User: The target is a DUF2007 domain-containing protein from Carboxylicivirga, possibly just one domain of it, and the binder is a nanobody.

Target sequence: MTDDNTKLVSVFNGSPMEVEMVCQILNDNGIEASMSNQLIGTIAPHHAIAGADVFVKESDKDKALEWVKEFNNSAKA

Starting nanobody: QVQLQESGGGLVQPGGSLRLSCAASGFPFEKYLMYWVRQAPEKGLEWVSTILPKPNPTYYKDSVKGRFTVSRDNAKNTLYLQMNSLKPEDAAQYYCAKHPGDEDEYYYPYEFGLYRGQGTQVTVSS

Predicted structure:
Amino acid sequence: MTDDNTKLVSVFNGSPMEVEMVCQILNDNGIEASMSNQLIGTIAPHHAIAGADVFVKESDKDKALEWVKEFNNSAKA
Amino acid sequence: QVQLQESGGGLVQPGGSLRLSCAASGFPFEKYLMYWVRQAPEKGLEWVSTILPKPNPTYYKDSVKGRFTVSRDNAKNTLYLQMNSLKPEDAAQYYCAKHPGDEDEYYYPYEFGLYRGQGTQVTVSS
């Protein structure tokens, strides 16, 4: 079976502006991340309109998702 | 009601500096993630910088790192952007923006403009 430590997974979908921000924040915190709506296509209903994704290595998925959750939660009043 | 009012823009030469301010009211400023975004003519909004609530980590678009510094004064409900070593490509209308409420954790809005001010113009003459 394949060794998938280099496999990329999407951890965030959003506008190009949001994706650029999230990608930069992840890189600044030691998680190698890249953005593209053209690098790896994902066919999922909630991604159909958003335009772009942030990709990380599968081994970094859980850490990256914690950062994404932090952004979602930091706007609560 | 939420209000954001940007100021401090102007005309500078390449290599110059400007300090932008954003006066905020109508929400608990210290609890919100705040952004600077910008828009050049006939272009979409571009993310510039983000500052999170306490302990206030900061993040920057790669092209402005080392030149721009975002900060906040929670006692004065004011967000700042210090812009140094300005380049012609930095010319734009600059907006401060508030992250929208956590009403849909699954889907983010397409644009950040729901809670942004009127903006302040930065012009860098060639």

What is the site like?

Reply: It is mostly helical, with the target's hydrophobic M17, M21, I25 and F71 alongside acidic E18, E20 and D28, and it extends to the chain's end at A77. All structures and binding changes here are computed predictions, with nothing measured in a lab. Numbering is sequential along each chain and follows no antibody scheme.

The nanobody's framework residues V37, L45 and W47 cover target M17, while its Y35, W47 and T50 meet M21. Its K61 and K65 form salt bridges with target E20 and D28, respectively.

User: What does K31L+Y59N do to the nanobody?

Reply: It ranks worse, so the starting sequence remains the working design. In CDR2, Y59 lies against target I25 and D28 and hydrogen-bonds to N29, whereas K31 in CDR1 only grazes the target. The mutant has no reliable placement, but losing the aromatic ring seems the likelier cost.

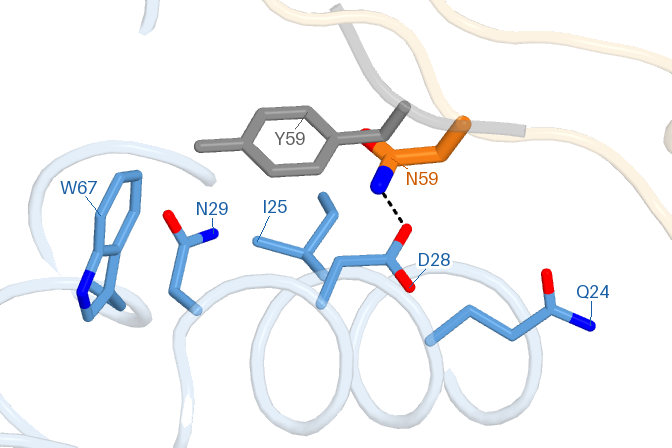
Y59N near target I25, D28 and N29, with the old side chain gray, the new one orange and target residues blue. Each close-up shows one of several predicted models, with close polar atoms joined by dashes; the text follows the consensus of the predictions, so the two can differ.

User: What about H99R+D102E?

Reply: This ranks better and becomes the working design. In CDR3, H99 touched target A75; arginine keeps that contact, reaches F71 and forms a salt bridge with E18. E102 gives up the contact D102 had with target K76, while binder F112 and L114 pick up target S15 and M17. A long cation reaching an acid plausibly explains the gain, though neither mutation is tested alone.

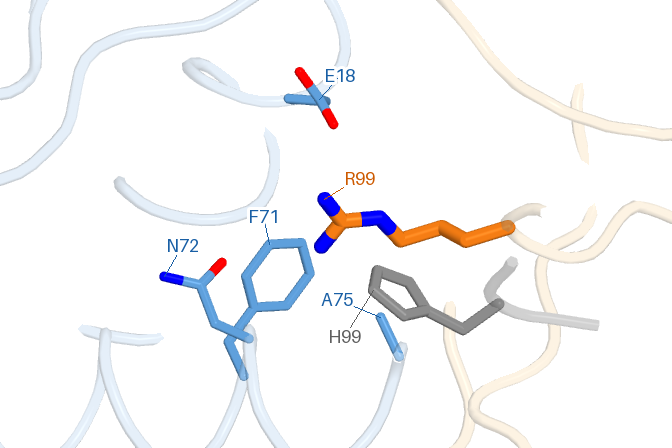
H99R beside target E18, F71, N72 and A75.

User: How does P28T+P100A fare?

Reply: It ranks worse and is dropped. Binder P28 has no stable contact in the working design, and P100 just brushes target A75, so contacts explain little. The mutant cannot be placed with confidence. Proline restricts the backbone, and these two may help shape CDR1 and CDR3.

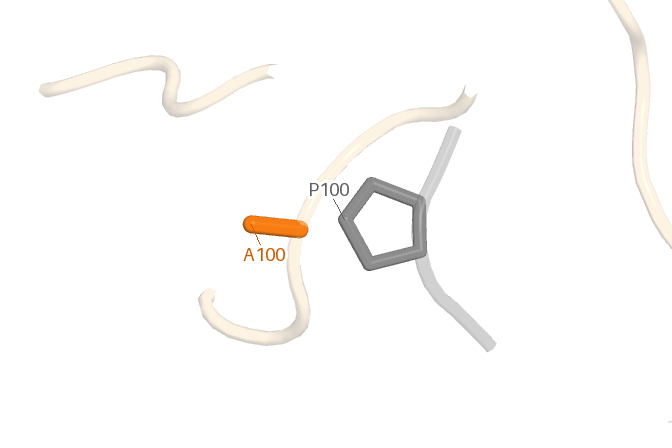
P100A, with no target residue near enough to draw.

User: And Y59K+E111S?

Reply: That mutant ranks far worse, and no dependable pose emerges. Binder E111 has no regular partner, which points toward Y59. A flexible, charged lysine is probably a poor substitute for a ring that covers target I25 and a hydroxyl suited to N29, even with acidic D28 nearby.

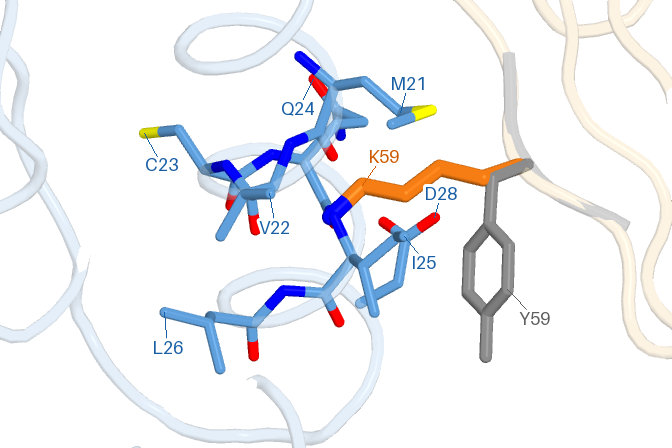
Y59K laid onto the earlier pose, near target M21, Q24, I25 and D28.

User: What happens with Y32L+G101S?

Reply: It ranks better, and both mutations carry forward. In CDR1, Y32 rested on target A77, while leucine meets both K76 and A77. Position 101 stays free of lasting contacts, and binder F112 loses its packing against target S15 and M17. Leucine may fit the target's tail more snugly, although serine could also help by restraining CDR3.

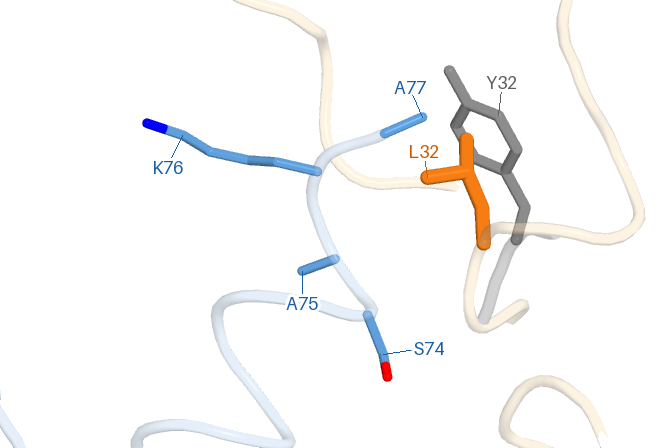
Y32L alongside target S74, A75, K76 and A77.

User: How about P53I+R99M?

Reply: The pair ranks worse. Isoleucine keeps proline's contact with target S74, and methionine still touches target A75, but the salt bridge to E18 disappears. Binder Y110 gains a contact with target I49. The missing charge is the likeliest cause, though replacing a CDR2 proline may contribute.

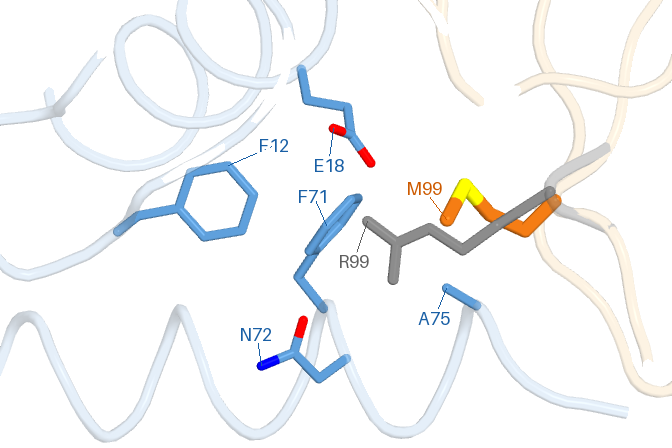
R99M among target F12, E18, F71, N72 and A75.

User: What does Y108F+E111D give?

Reply: It ranks about the same, so the working design stands. Neither CDR3 position engages the target consistently before or after, and both substitutions are chemically mild.

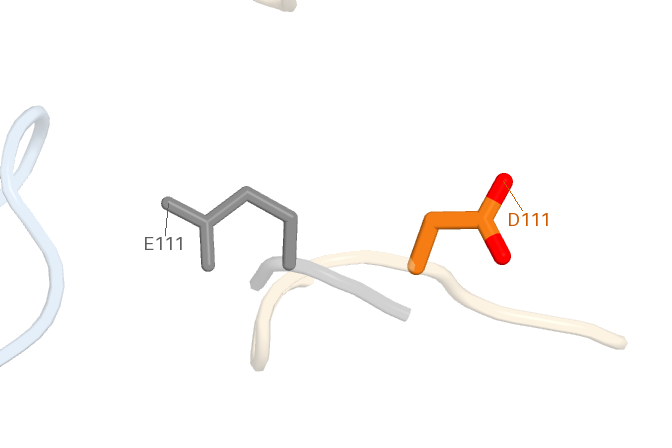
E111D, with the old binder laid onto the new pose and no target residue in drawing range.

User: And L33N+E111D?

Reply: This one ranks worse. Binder L33 nestles against target F71, S74 and A75, with a backbone hydrogen bond to S74. Asparagine only skims E70 and F71, and the pose shifts: binder L32 trades target K76 and A77 for A75, and binder W47 leaves target E20. E111D still makes no steady contact and was tolerated in the previous mutant, so the polar residue at 33 is probably responsible.

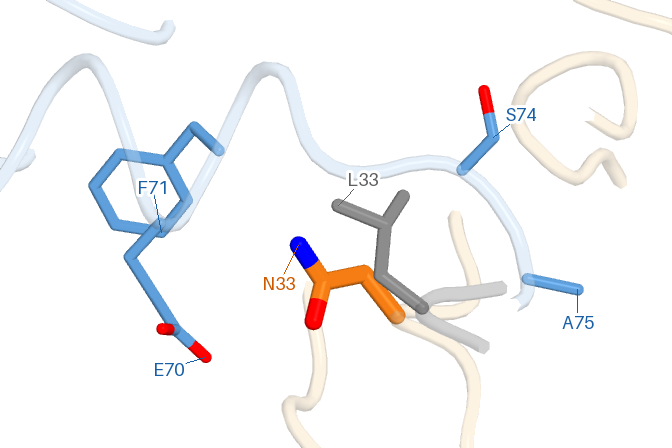
L33N facing target E70, F71, S74 and A75.

User: Where does L32V+T50W land?

Reply: It ranks far worse, without a trustworthy pose. Binder L32 had reached target K76 and A77, and T50 sat against target M21. Valine may be too short, tryptophan may crowd the middle of the interface, or both.

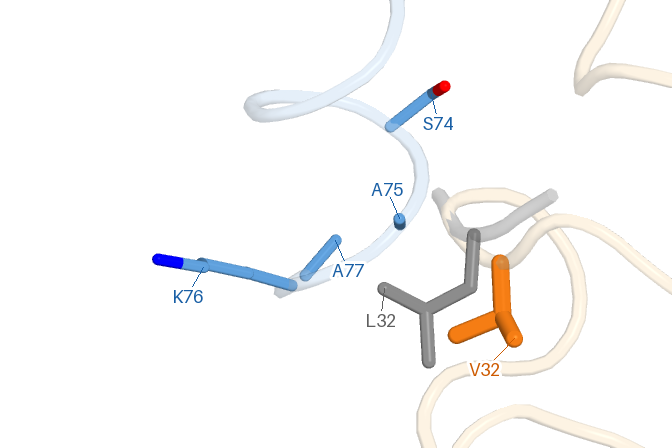
L32V next to target S74 through A77.

User: What about N56T+P100A?

Reply: It ranks worse. Neither binder position holds a steady contact in either design, so the contacts offer no explanation. Both mutants containing P100A fall back, hinting that this proline supports the shape of CDR3, but each includes another mutation.

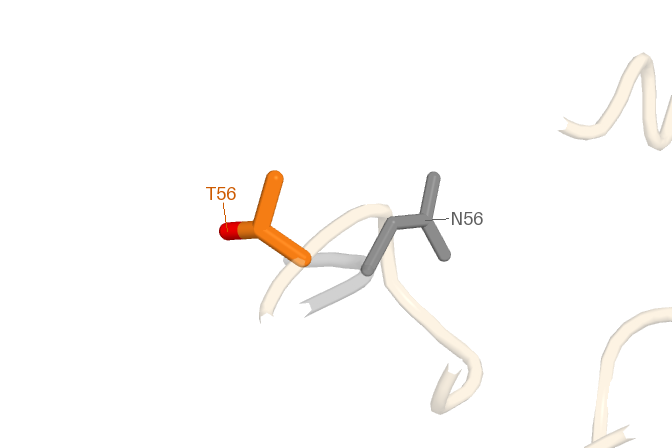
N56T, with no target residue close enough to show.

User: How does L33K+T50R do?

Reply: It ranks far worse, and its placement is uncertain. Binder L33 and T50 had faced target F71 and M21, respectively. Burying two positive charges against these hydrophobic side chains would be expected to cost a good deal, because the charges must shed their water.

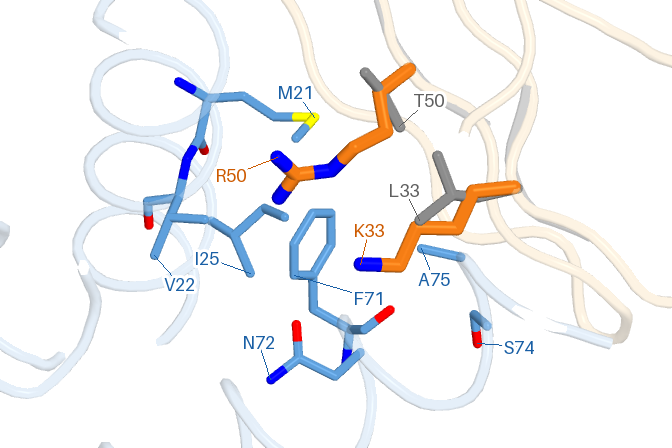
L33K+T50R laid onto the earlier pose, near target M21, I25, F71 and S74.

User: And R99I+E111W?

Reply: This also ranks far worse, with no convincing pose. Isoleucine cannot reproduce the salt bridge from binder R99 to target E18. E111 had no stable contact, but a bulky tryptophan there could disturb CDR3, so the blame may be shared.

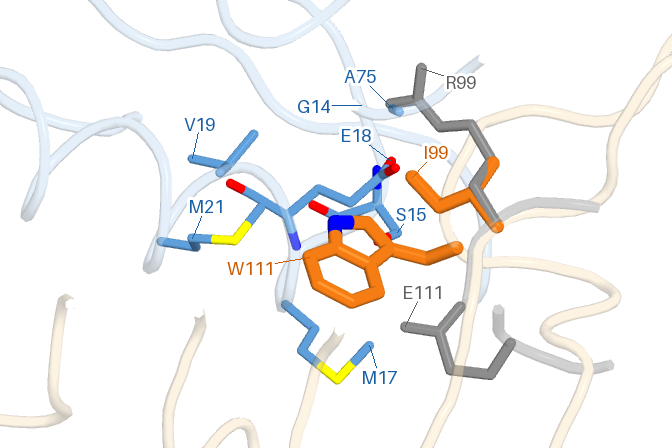
R99I+E111W laid onto the earlier pose, near target M17, E18, M21 and A75.

User: What comes of K31M+T50I?

Reply: The ranking is essentially level, and neither mutation is kept. Binder position 31 remains marginal, while I50 keeps target M21 and adds I25. Elsewhere, gains such as a hydrogen bond from binder W47 to target E20 come with binder K65 leaving target Q24. Position 50 appears to accept a modest hydrophobic group, whereas tryptophan and arginine may be too large.

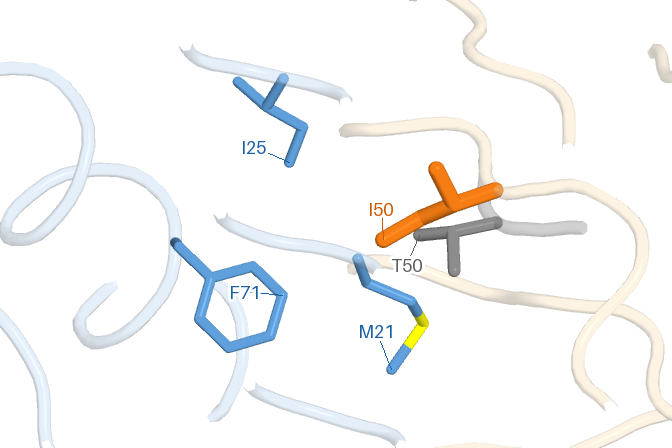
T50I with target M21, I25 and F71.

User: How about L32H+Y108E?

Reply: That ranks worse. Histidine retains target A77 but loses K76, as with the original tyrosine, and binder position 108 has no lasting contact either way. This fits a preference for leucine at 32, although the added negative charge in CDR3 could matter too.

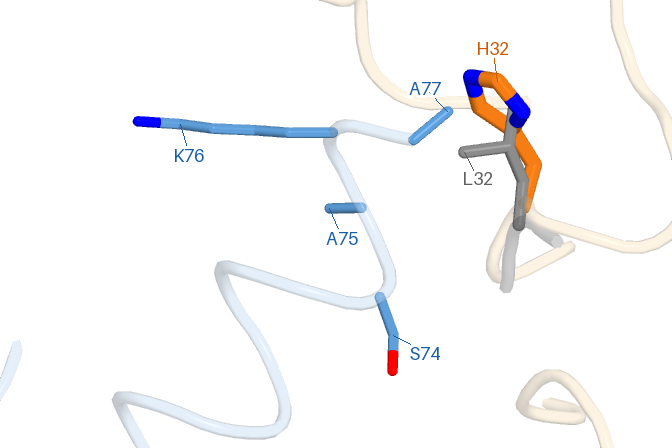
L32H by target S74, A75, K76 and A77.

User: What does F112Y+L114I do?

Reply: It ranks better and becomes the working design. Binder F112 only brushed target S15, and tyrosine has no steady partner. I114 touches target M17 more lightly than leucine did, and binder K65 loses target Q24. These contacts do not explain the gain; an effect on how CDR3 folds is one possibility.

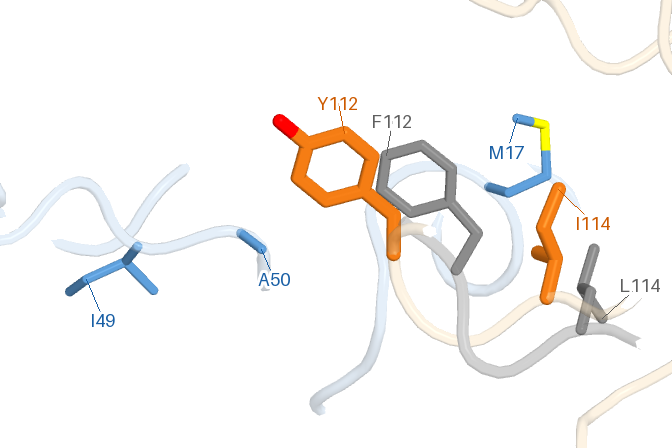
F112Y+L114I with target M17, I49 and A50.

User: And K31Y+Y59I?

Reply: The mutant ranks worse. Binder position 31 still only grazes the target's tail. In a shifted pose, I59 meets target M21 and I25 but lacks tyrosine's contact with D28 and hydrogen bond to N29. Hydrophobic contact alone seems insufficient at this partly polar spot.

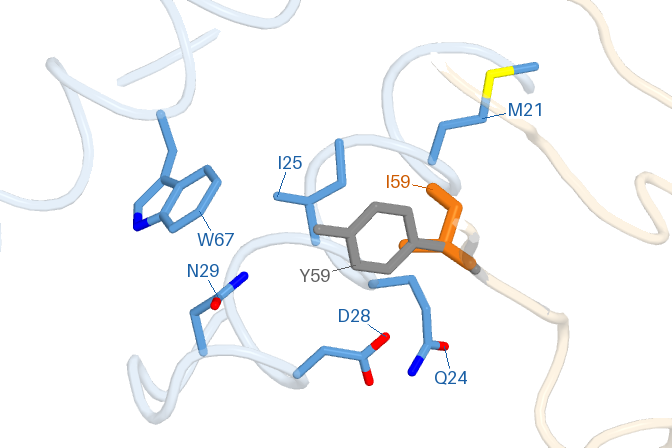
Y59I amid target M21, I25, D28 and N29.

User: What about Y35E+R99I?

Reply: It ranks far worse and yields no reliable pose. Binder Y35 had covered target M21, while R99 bridged to target E18, hydrogen-bonded to N72 and touched A75. Isoleucine can make neither polar interaction, and glutamate probably suits neither hydrophobic M21 nor the acids around it.

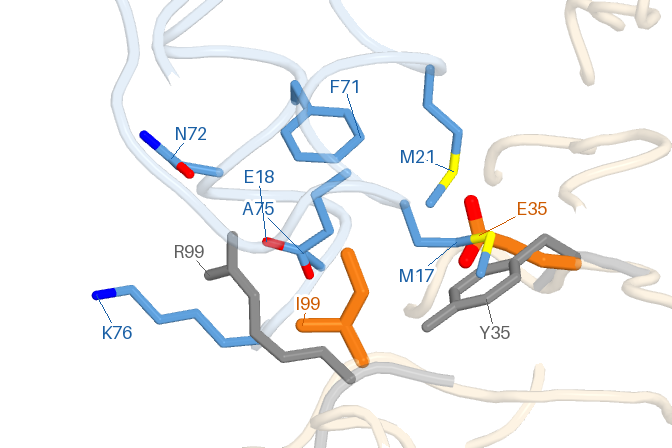
Y35E+R99I laid onto the earlier pose, near target E18, M21, N72 and A75.

User: How does Y35W+Y59W compare?

Reply: It ranks far worse. Binder W35 keeps target M21 and adds M17. W59 keeps target I25 and D28 and adds W67, but loses the hydrogen bond to N29. The larger rings touch more residues, yet perhaps fit less well, and the lost hydrogen bond may add to the cost.

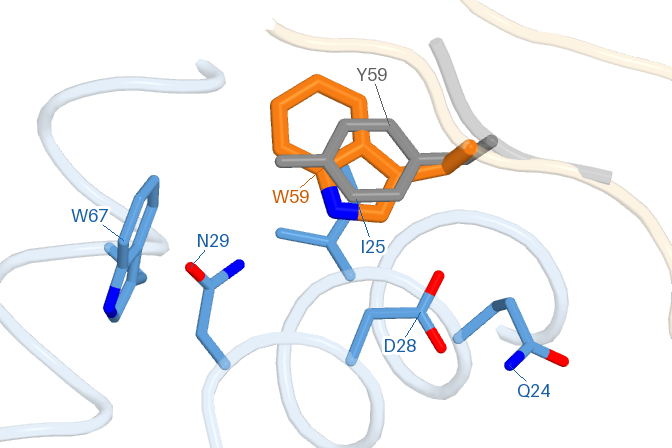
Y59W near target I25, D28, N29 and W67.

User: Which design ranks best overall?

Reply: The one carrying Y32L+H99R+G101S+D102E+F112Y+L114I. It ranks far better than the start, and its predicted interface is moderately confident.

Final nanobody: QVQLQESGGGLVQPGGSLRLSCAASGFPFEKLLMYWVRQAPEKGLEWVSTILPKPNPTYYKDSVKGRFTVSRDNAKNTLYLQMNSLKPEDAAQYYCAKRPSEEDEYYYPYEYGIYRGQGTQVTVSS

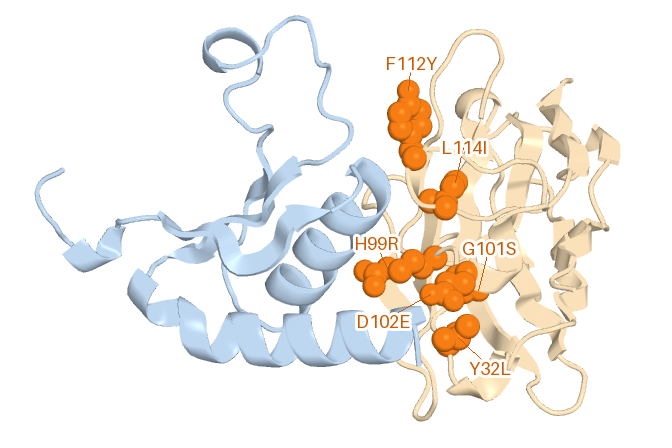
The whole final complex, with the target pale blue, the binder pale orange and side chains that differ from the start as orange spheres.

User: What does this target want from a binder?

Reply: The predictions favor a hydrophobic center with matched polar partners around it. In the center, binder L33 covers target F71, Y35 and a compact residue at 50, threonine or isoleucine, meet target M21, and V37, L45 and W47 cover target M17.

Around that, they favor arginine at binder position 99 for target E18 and N72, tyrosine at 59 for target I25, D28 and N29, and leucine at 32 for target K76 and A77. Binder K61 and K65 pair with target E20 and D28, though none of the framework contacts is tested by mutation.

Because the mutations come in pairs, each single preference is an inference. With that caution, the predictions argue against polar or charged residues at binder position 33, an acid at 35, very large side chains at 35 or 50, replacing Y59, removing the charge at 99, and giving up P100.